A nanobody against a TetR-family regulator

Let's begin with a glutamate. It sits on a helix of our target, a TetR-family transcriptional regulator from Actinomycetes, and two loops of the starting nanobody converge on it. Nothing here comes from an assay: the structures and every effect on binding are model predictions.

Here is the target: MPNSPGRSARSHAAILQAALDLCAERGYSAVTMEAIAQRARVGKPTLYRWWPSKGKLFLAVLTERLGEPYFAIGDTGDLVADLRRWLHGVVDELTDPVLGDVVAWVAGTAQHDTELATILQEQIDNLLSGRNQERIGAGPRDGQLASLEPLLVEDLLVAPLWYRRMISGRPLTRAYADTVLDTLLGIHGTPPSGTAGKAGTAGTAGKAGKAGTAGTAGKAGKDETAEA

And here is the starting binder: QVQLQESGGGLVQAGGSLRLSCAVSGSFFFLSFYDWYRQAPGKQRELVASLFLFSSPEYADSVKGRFTITRDNAKNTVYLQMNSLKPEDTAVYYCHASNLLSSRRRPPADYWGQGTQVTVSS

Structure prediction before any mutation:
């Protein structure tokens, strides 16, 4: 074991923990880099050398706190169950009283800070999203999602959750995530015989996925020619 | 389980260059802290370079200006570019990766590679 692997690592950890503690005490928008430096017992120049901005520091906090289990789809061999568990994790983090606010502020700040947006896309978002796309694409080919691009599956599943968290303010719950997943599965899947009304309703962005003549399709693709 | 695999070591003349690679595999873990250590015969392991995501790299004084640590996220690989090599840089170089804080779903952990030999001849 090295004698001192981590003087820098210990200082980084202290800074990240101070940032989280101050967010819990005051809310993200009230937290300043000066307050973080004071709480972590580091000089302000050292803090700014490591993280030039609050957004970059909190991106590091998110990397450490959210981790792959919350944003990475597991692999138990049952893709639908894995997706459901993953979406419940996304809901839990977006609604966490501290981390949810940090996530929302970092995402919002990235809309106005190109450097932060580039870092988020290149180092965190691409890594996590690439792994999820691999999981979706490597899952059992059971037909439920097999014809959809993995990126589209991921987008359709998380965008409604983000819309509620960032825009509408309607309650974001695990049950809502279940509804989102079940709706995507219903539009893509073939309904059981005798339940056309359900499938029809679910299928349109609509509409049931059962119509199918003239090649109109809901999903860019495919579907309306297969339904009845 | 995370596994780290170093490569790129070898024999080089003083003044030369080598690039070490550390491929990270076996897990979907997102590791945020990466280090290179080295151990010369009869010495303790010493920290050479550190890279935390979104932060400036840190270097031991003995290698500052000559070594550069970088990461390629697409390949999930960390590099150590070693320039202007000196005989005293001769050592086994180890890759180390870790997360600094626990999360609800993942306790703190650290991972080590098996090492790669670098020999710098006079």
């Amino acid at each position: 074991m090295p004698n001192s692997p981590g003087r820098s690592a210990r200082s980084h950890a202290a800074i990240l923990q101070a940032a989280l503690d101050l967010c819990a005490e005051r809310g993200y928008s009230a937290v300043t880099m000066e307050a973080i430096a004071q709480r972590a017992r580091v000089g302000k120049p050292t803090l700014y050398r490591w993280w030039p901005s609050k957004g970059k520091l909190f991106l590091a906090v998110l990397t450490e706190r959210l981790g792959e289990p919350y944003f990475a789809i597991g692999d138990t061999g049952d893709l639908v169950a894995d997706l459901r568990r993953w979406l419940h994790g996304v809901v839990d983090e977006l609604t966490d009283p501290v981390l949810g606010d940090v996530v929302a502020w970092v995402a919002g700040t990235a809309q106005h800070d190109t450097e932060l947006a580039t870092i988020l896309q290149e180092q965190i978002d691409n890594l996590l999203s690439g792994r999820n796309q691999e999981r979706i694409g490597a899952g059992p080919r059971d037909g439920q999602l097999a014809s959809l691009e993995p990126l589209l599956v991921e987008d359709l599943l998380v965008a409604p959750l983000w819309y509620r968290r960032m825009i509408s303010g309607r309650p974001l719950t695990r049950a809502y995530a279940d509804t989102v997943l079940d709706t995507l599965l219903g539009i893509h899947g073939t309904p059981p015989s005798g339940t056309a009304g359900k499938a029809g309703t679910a299928g349109t962005a609509g509409k049931a996925g059962k119509a199918g003549t003239a090649g109109t399709a809901g999903k860019a693709g495919k579907d309306e020619t297969a339904e009845a | 389980q995370v596994q780290l695999q170093e490569s790129g070591g070898g024999l080089v003349q003083a003044g030369g260059s080598l690039r070490l690679s550390c491929a990270v595999s076996g897990s979907f873990f997102f590791l945020s802290f990466y280090d290179w250590y080295r151990q010369a015969p009869g010495k303790q392991r010493e920290l050479v370079a550190s890279l935390f995501l979104f932060s400036s790299p840190e270097y031991a004084d003995s290698v500052k200006g000559r070594f550069t640590i970088t990461r390629d996220n697409a390949k999930n690989t960390v590099y150590l570019q070693m320039n202007s090599l000196k005989p005293e840089d001769t050592a086994v170089y180890y890759c180390h990766a870790s997360n600094l804080l626990s999360s609800r779903r993942r306790p703190p952990a650290d991972y080590w590679g098996q090492g790669t030999q670098v020999t710098v001849s006079s």

We number each chain sequentially, without an antibody scheme. Our glutamate is the target's Glu64, which meets the binder's CDR1 and CDR3 loops, while CDR2 reaches toward the target's Trp50. Mutations are always in the binder, and each mutant is built on and compared with the best design so far, the baseline.

In this model, S56W/N99Y/L100Y appears to leave the binder worse at binding the target. In CDR2, Trp56 spreads over the target's Arg49, Trp50 and Pro52, but the pose shifts and neighbouring Ser55 loses its hydrogen bond to the Trp50 backbone. In CDR3, position 99 gives up a faint touch on Glu64, and position 100 its backbone hydrogen bond there. The added bulk may displace the loops.

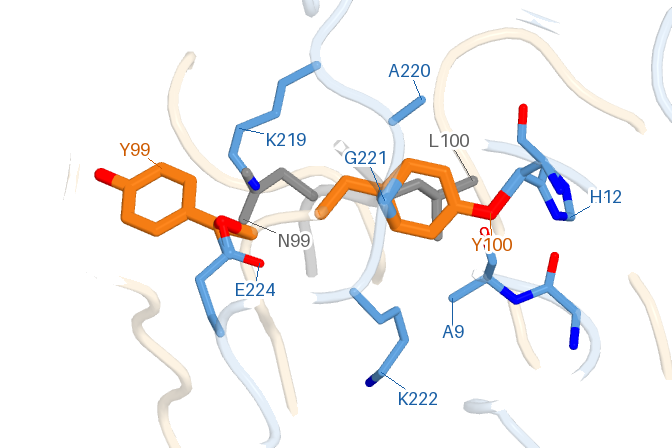
L100Y and N99Y with target Ser8, Ala9, His12 and tail residues including Lys219; old side chains are gray, new ones orange and target residues blue. Throughout, dashed lines are the polar contacts of just the one model drawn; some don't hold up in repeat predictions, and the text doesn't count them.

Variant F54Q is predicted to be affinity-lowering. In CDR2, Phe54 lies against the target's Leu59, Ala60, Thr63, Ile119 and Gln123. With glutamine, no reliable pose emerges, which suggests that this largely nonpolar patch favors a hydrophobic ring over a polar amide.

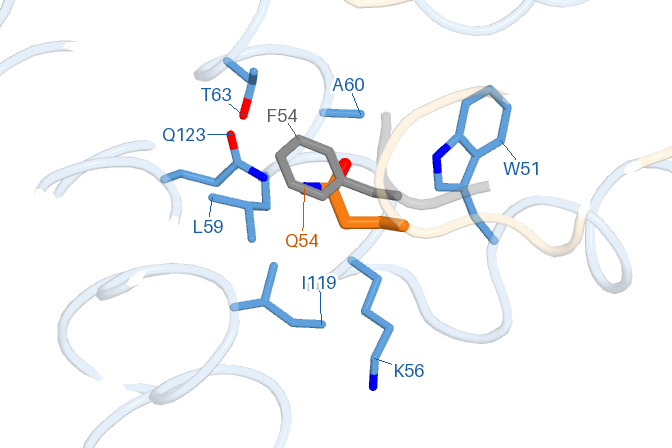
F54Q with target Leu59, Ala60, Thr63, Ile119 and Gln123.

For the S27R/F33L/L100F variant, modelled binding probably deteriorates. In the baseline, CDR1's Ser27 makes a backbone hydrogen bond to the target's Arg131, while Phe33 and Leu100 share its Ala9. The mutant cannot be placed with confidence, so we can't tell which contact suffers.

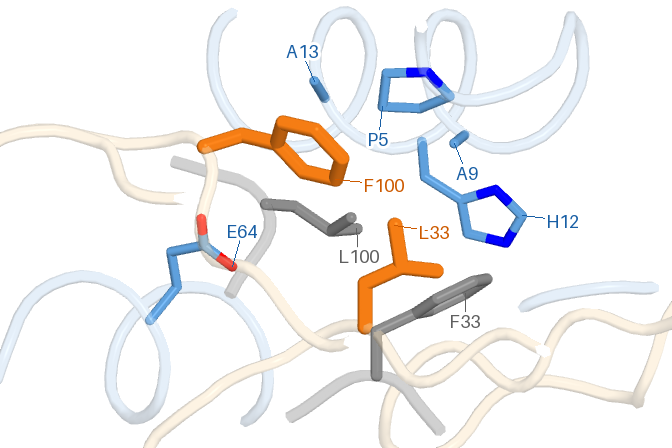
L100F and F33L with target Ala9, His12, Ala13 and Glu64.

In this model, L101M appears to leave the binder no better or worse at binding. This CDR3 residue trades the target's Ala13 for Gln17, keeping Leu16, Glu64, Arg65 and its backbone hydrogen bond to Glu64. Flexible, nonpolar methionine seems a fair stand-in, but the baseline retains leucine.

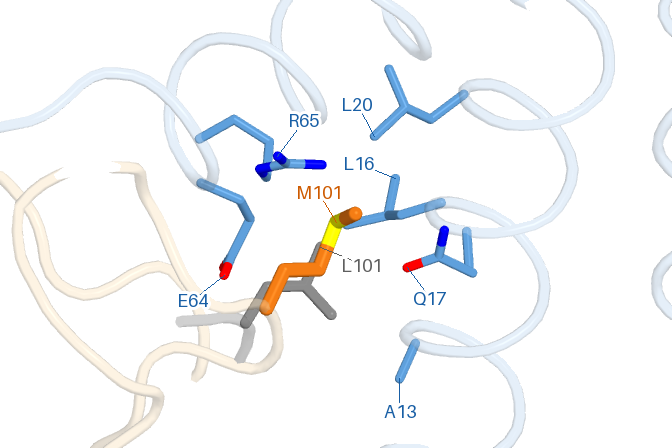
L101M with target Ala13, Leu16, Gln17, Glu64 and Arg65.

Variant S32A/N99G is predicted to be strongly affinity-lowering. Alanine removes the CDR1 hydroxyl that can hydrogen-bond to the target's Glu64, and glycine may loosen CDR3 where Asn99 grazes the same residue. Either could matter, and the resulting pose is too uncertain to inspect.

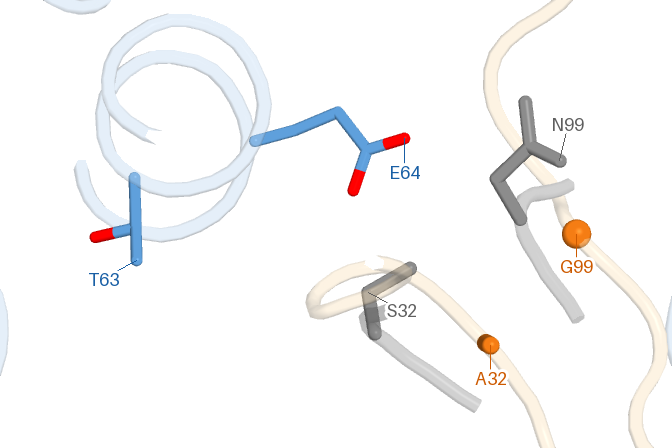
S32A and N99G with target Thr63 and Glu64.

For the F28W/S55Y/R104L variant, modelled binding probably deteriorates sharply. Phe28 starts against the target's Ala72 and Arg131, and Arg104 has no stable partner. Little Ser55 hydrogen-bonds to the target's His12 and Trp50 backbone, where tyrosine may not fit. With three mutations and no dependable pose, that remains a guess.

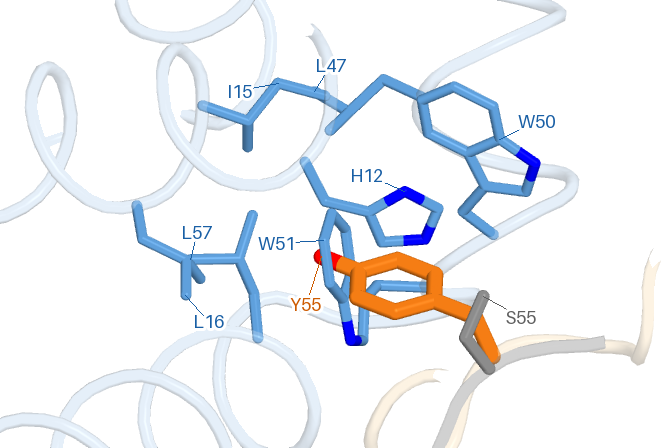
S55Y, laid onto the earlier design's pose, with target His12, Trp50 and Trp51.

In this model, F30G/S32T/E58D appears to leave the binder better at binding. Glycine gives up Phe30's packing against the target's Thr63, Glu68 and Leu127. Thr32 keeps the hydrogen bond to Glu64 and, with its extra methyl, adds packing there and on Thr63. In CDR2, the shorter Asp58 exchanges contacts with the target's Trp50 for a hydrogen bond to Ser8 and a salt bridge to Arg49. The three share the credit and enter the baseline together.

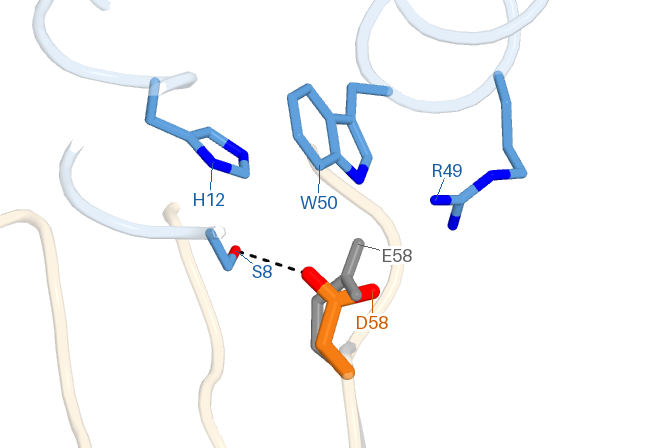
E58D with target Ser8, His12, Arg49 and Trp50.

Variant D58P/L101I is predicted to be strongly affinity-lowering. Proline cannot reproduce Asp58's polar bonds, and isoleucine branches close to the backbone that Leu101 uses to bond with the target's Glu64. Both are plausible costs, though we have no trustworthy pose to check.

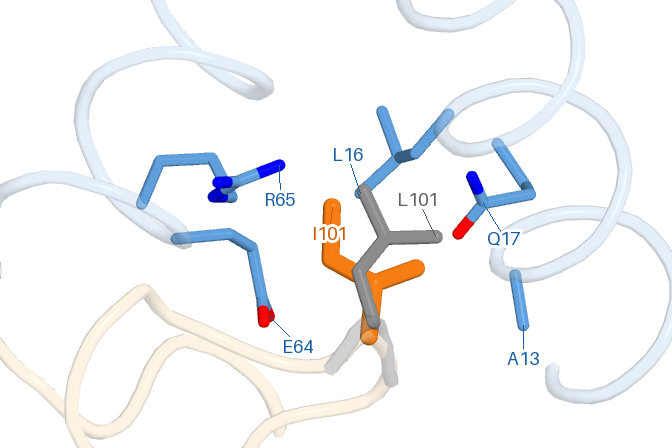
L101I with target Ala13, Leu16, Gln17, Glu64 and Arg65.

For the P108L variant, modelled binding probably improves. Neither residue at this CDR3 position keeps a lasting contact with the target, so the contacts don't explain it. Perhaps removing proline lets the loop settle differently. Leu108 joins the baseline.

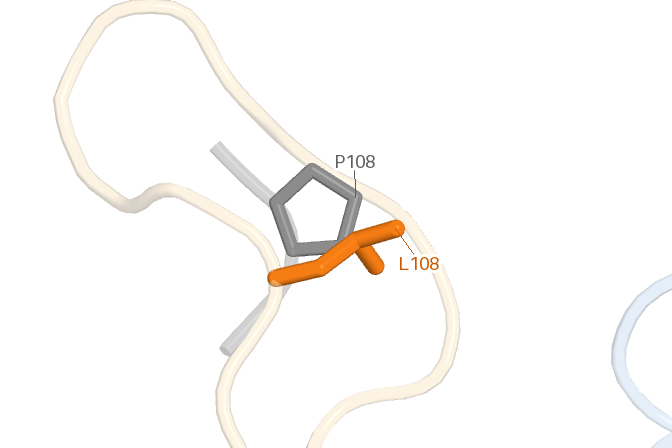
P108L, with no target residue close enough to draw.

In this model, T32V/L101F appears to leave the binder far worse at binding. Valine preserves threonine's packing but loses its hydrogen bond to the target's Glu64. Phe101 touches more of the target, adding Ala13 and Glu64, while the binder's Phe52 leaves Ala60. The missing hydroxyl is a suspect again, although the larger ring could also be responsible.

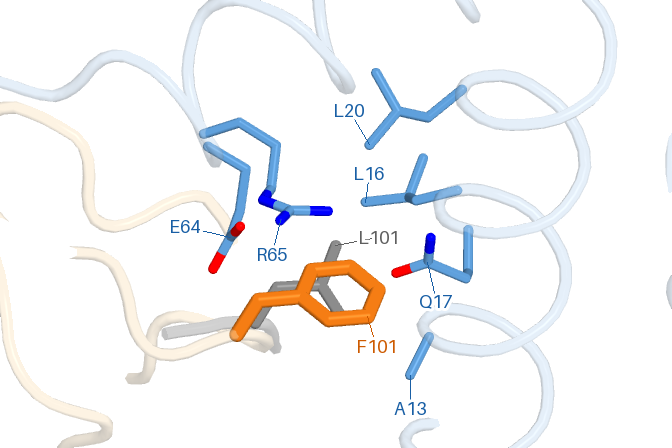
L101F with target Ala13, Leu16, Gln17, Glu64 and Arg65.

Variant F33M is predicted to be affinity-preserving. Methionine still covers the target's Ala9 and His12 but lets go of Ser8, and the binder's Leu101 slips off Arg65. An aromatic ring seems optional here, though Phe33 stays in the baseline.

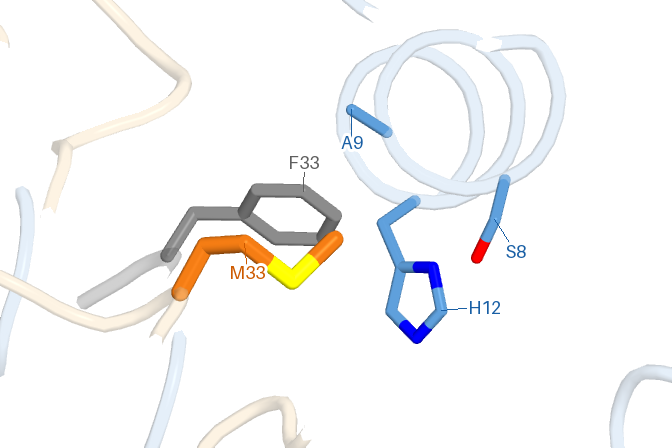
F33M with target Ser8, Ala9 and His12.

For the S27R/L53A/S56R variant, modelled binding probably deteriorates sharply. Position 27 loses what is now a hydrogen bond to the target's Glu68, and its arginine merely brushes Arg131 and Glu134. In CDR2, Ala53 loses leucine's packing on Thr63. Arg56 still bonds to the Arg49 backbone but no longer packs there, and the binder's Asp58 loses a hydrogen bond it has regained with Trp50. Arginines placed near arginines may add repulsion.

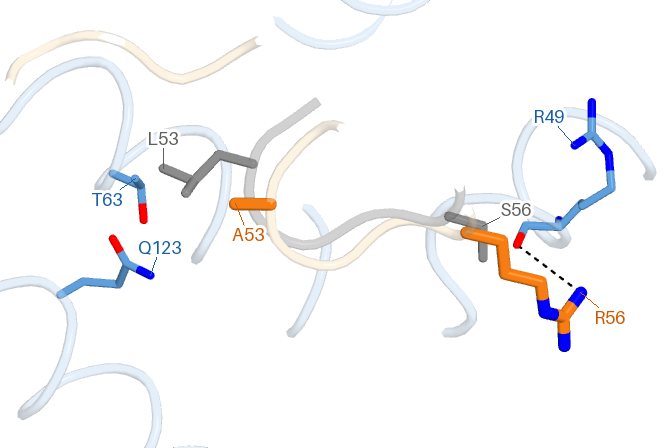
S56R and L53A with target Arg49, Thr63 and Gln123.

In this model, L100Y/R106T appears to leave the binder far worse at binding. Both CDR3 positions keep their hydrogen bonds with the target's Glu64, and Tyr100 adds Ala9. But the binder's Phe33 loses Ser8 and Ala9, and Phe52 loses Leu16, despite new contacts from Phe54 and Asn99. Tyrosine may crowd its neighbours, though we can't separate that from removing Arg106's charge.

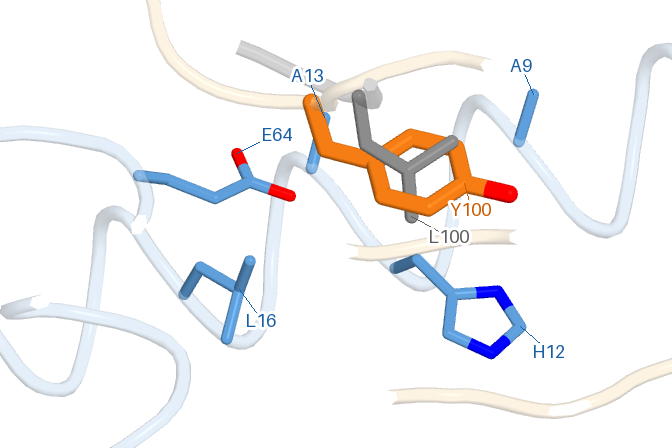
L100Y with target Ala9, His12, Ala13, Leu16 and Glu64.

Variant F29Y/F52Y/D58I is predicted to be strongly affinity-lowering. In CDR1, Tyr29 extends its contacts to the target's Ala72 and Leu128, but CDR2 lets go. Tyr52 keeps His12 while losing Leu16, Trp51 and Ala60; Ile58 only rests on Trp50, with no salt bridge or hydrogen bonds; and Ser56 loses its bond to Arg49. Those losses likely outweigh the gain.

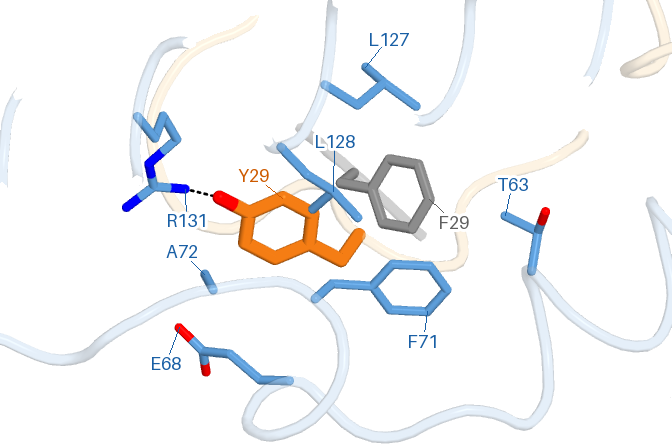
F29Y with target Glu68, Phe71, Ala72, Leu127 and Leu128.

For the F28I/L31I variant, modelled binding probably improves. Phe28 has by now drifted out of steady contact, whereas Ile28 settles against the target's Asn126 and Leu127. Position 31 stays clear of the target either way. Nearby, the binder's Phe52 moves from Leu16 to Ser8 and Ala9, and Phe33 leaves Ser8 and His12. The new CDR1 packing may help, but the pair is untested separately, and both enter the baseline.

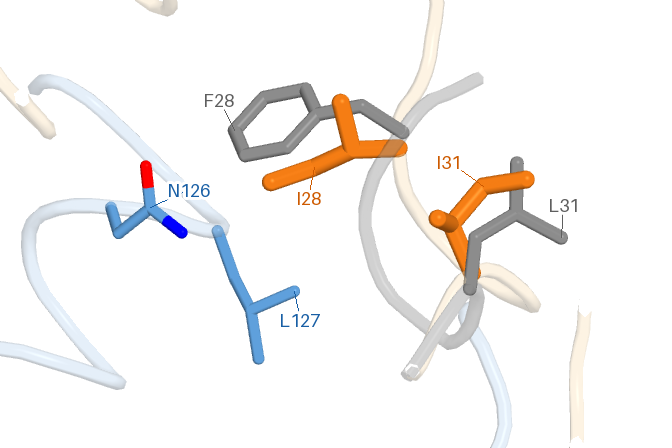
F28I and L31I with target Asn126 and Leu127.

In this model, F29Y/F52V/F54P appears to leave the binder far worse at binding. Phe29 normally meets the target's Glu68, Phe71 and Leu127, and here gains a hydroxyl. CDR2 gives up both the ring against His12 and the ring against Leu59 and Ile119. No convincing pose remains, plausibly because so much nonpolar surface is gone.

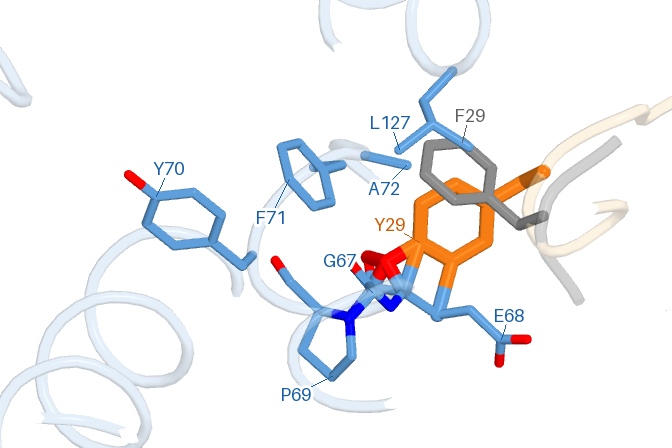
F29Y with target Glu68, Phe71, Ala72 and Leu127.

Variant D58E/L100I is predicted to be affinity-lowering. Glu58 keeps the target's Arg49 and Trp50 but loses Ser8. Ile100 keeps its backbone hydrogen bond but stops packing against Ala9, Leu16 and Glu64. CDR1 gains contacts, yet the binder's Ser55 loses His12, and Phe52 loses Ser8 and Ala9. Even with chemistry conserved, length and branching seem to matter.

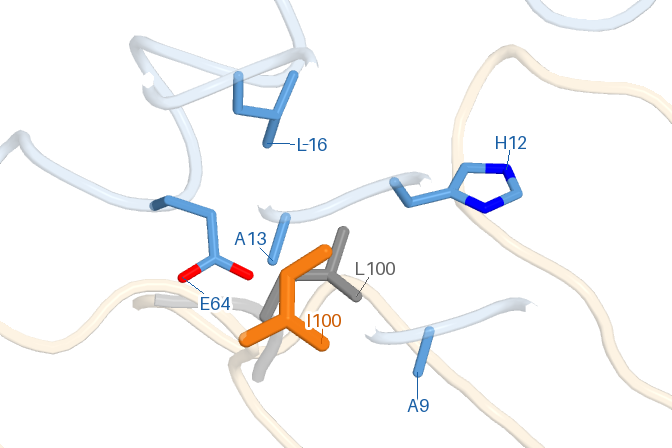
L100I with target Ala9, His12, Ala13, Leu16 and Glu64.

Our best design, then, carries F28I/F30G/L31I/S32T/E58D/P108L. It is predicted to bind far better than the start, with a confidently modelled interface.

Here is its sequence: QVQLQESGGGLVQAGGSLRLSCAVSGSIFGITFYDWYRQAPGKQRELVASLFLFSSPDYADSVKGRFTITRDNAKNTVYLQMNSLKPEDTAVYYCHASNLLSSRRRPLADYWGQGTQVTVSS

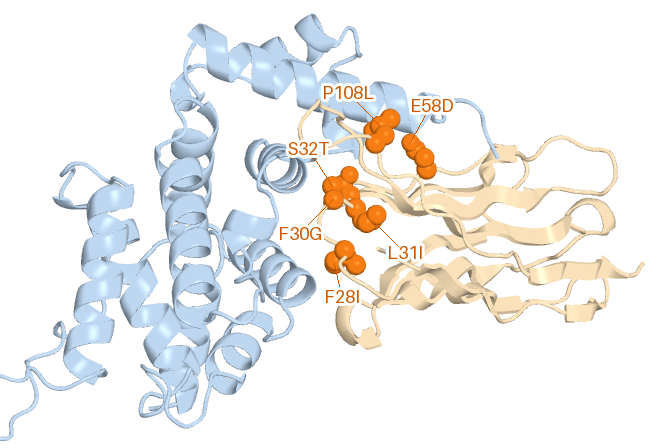
The final complex, with the target pale blue, the binder pale orange and side chains that differ from the start as orange spheres.

So what does this target want? Around its Glu64, the predictions favor a small hydroxyl-bearing residue at binder position 32 and backbone hydrogen bonds from 100 and 101. Leucines there cover the target's Ala13 and Leu16, and methionine is tolerated at 101, as it is at 33.

In CDR2, they favor phenylalanine at 52 against the target's His12 and at 54 against Leu59 and Ile119, leucine at 53, small serines at 55 and 56, and aspartate at 58 to reach Ser8, Arg49 and Trp50. In CDR1, they favor Ile28 and Phe29 around the target's Leu127. Away from the interface, they prefer leucine to proline at 108.

They discourage glutamine at 54, losing the hydroxyl at 32 or the acid at 58, and bulky residues at 55, 56 and 100. Apart from position 54, those warnings come from combined mutations, so treat them as leads to test.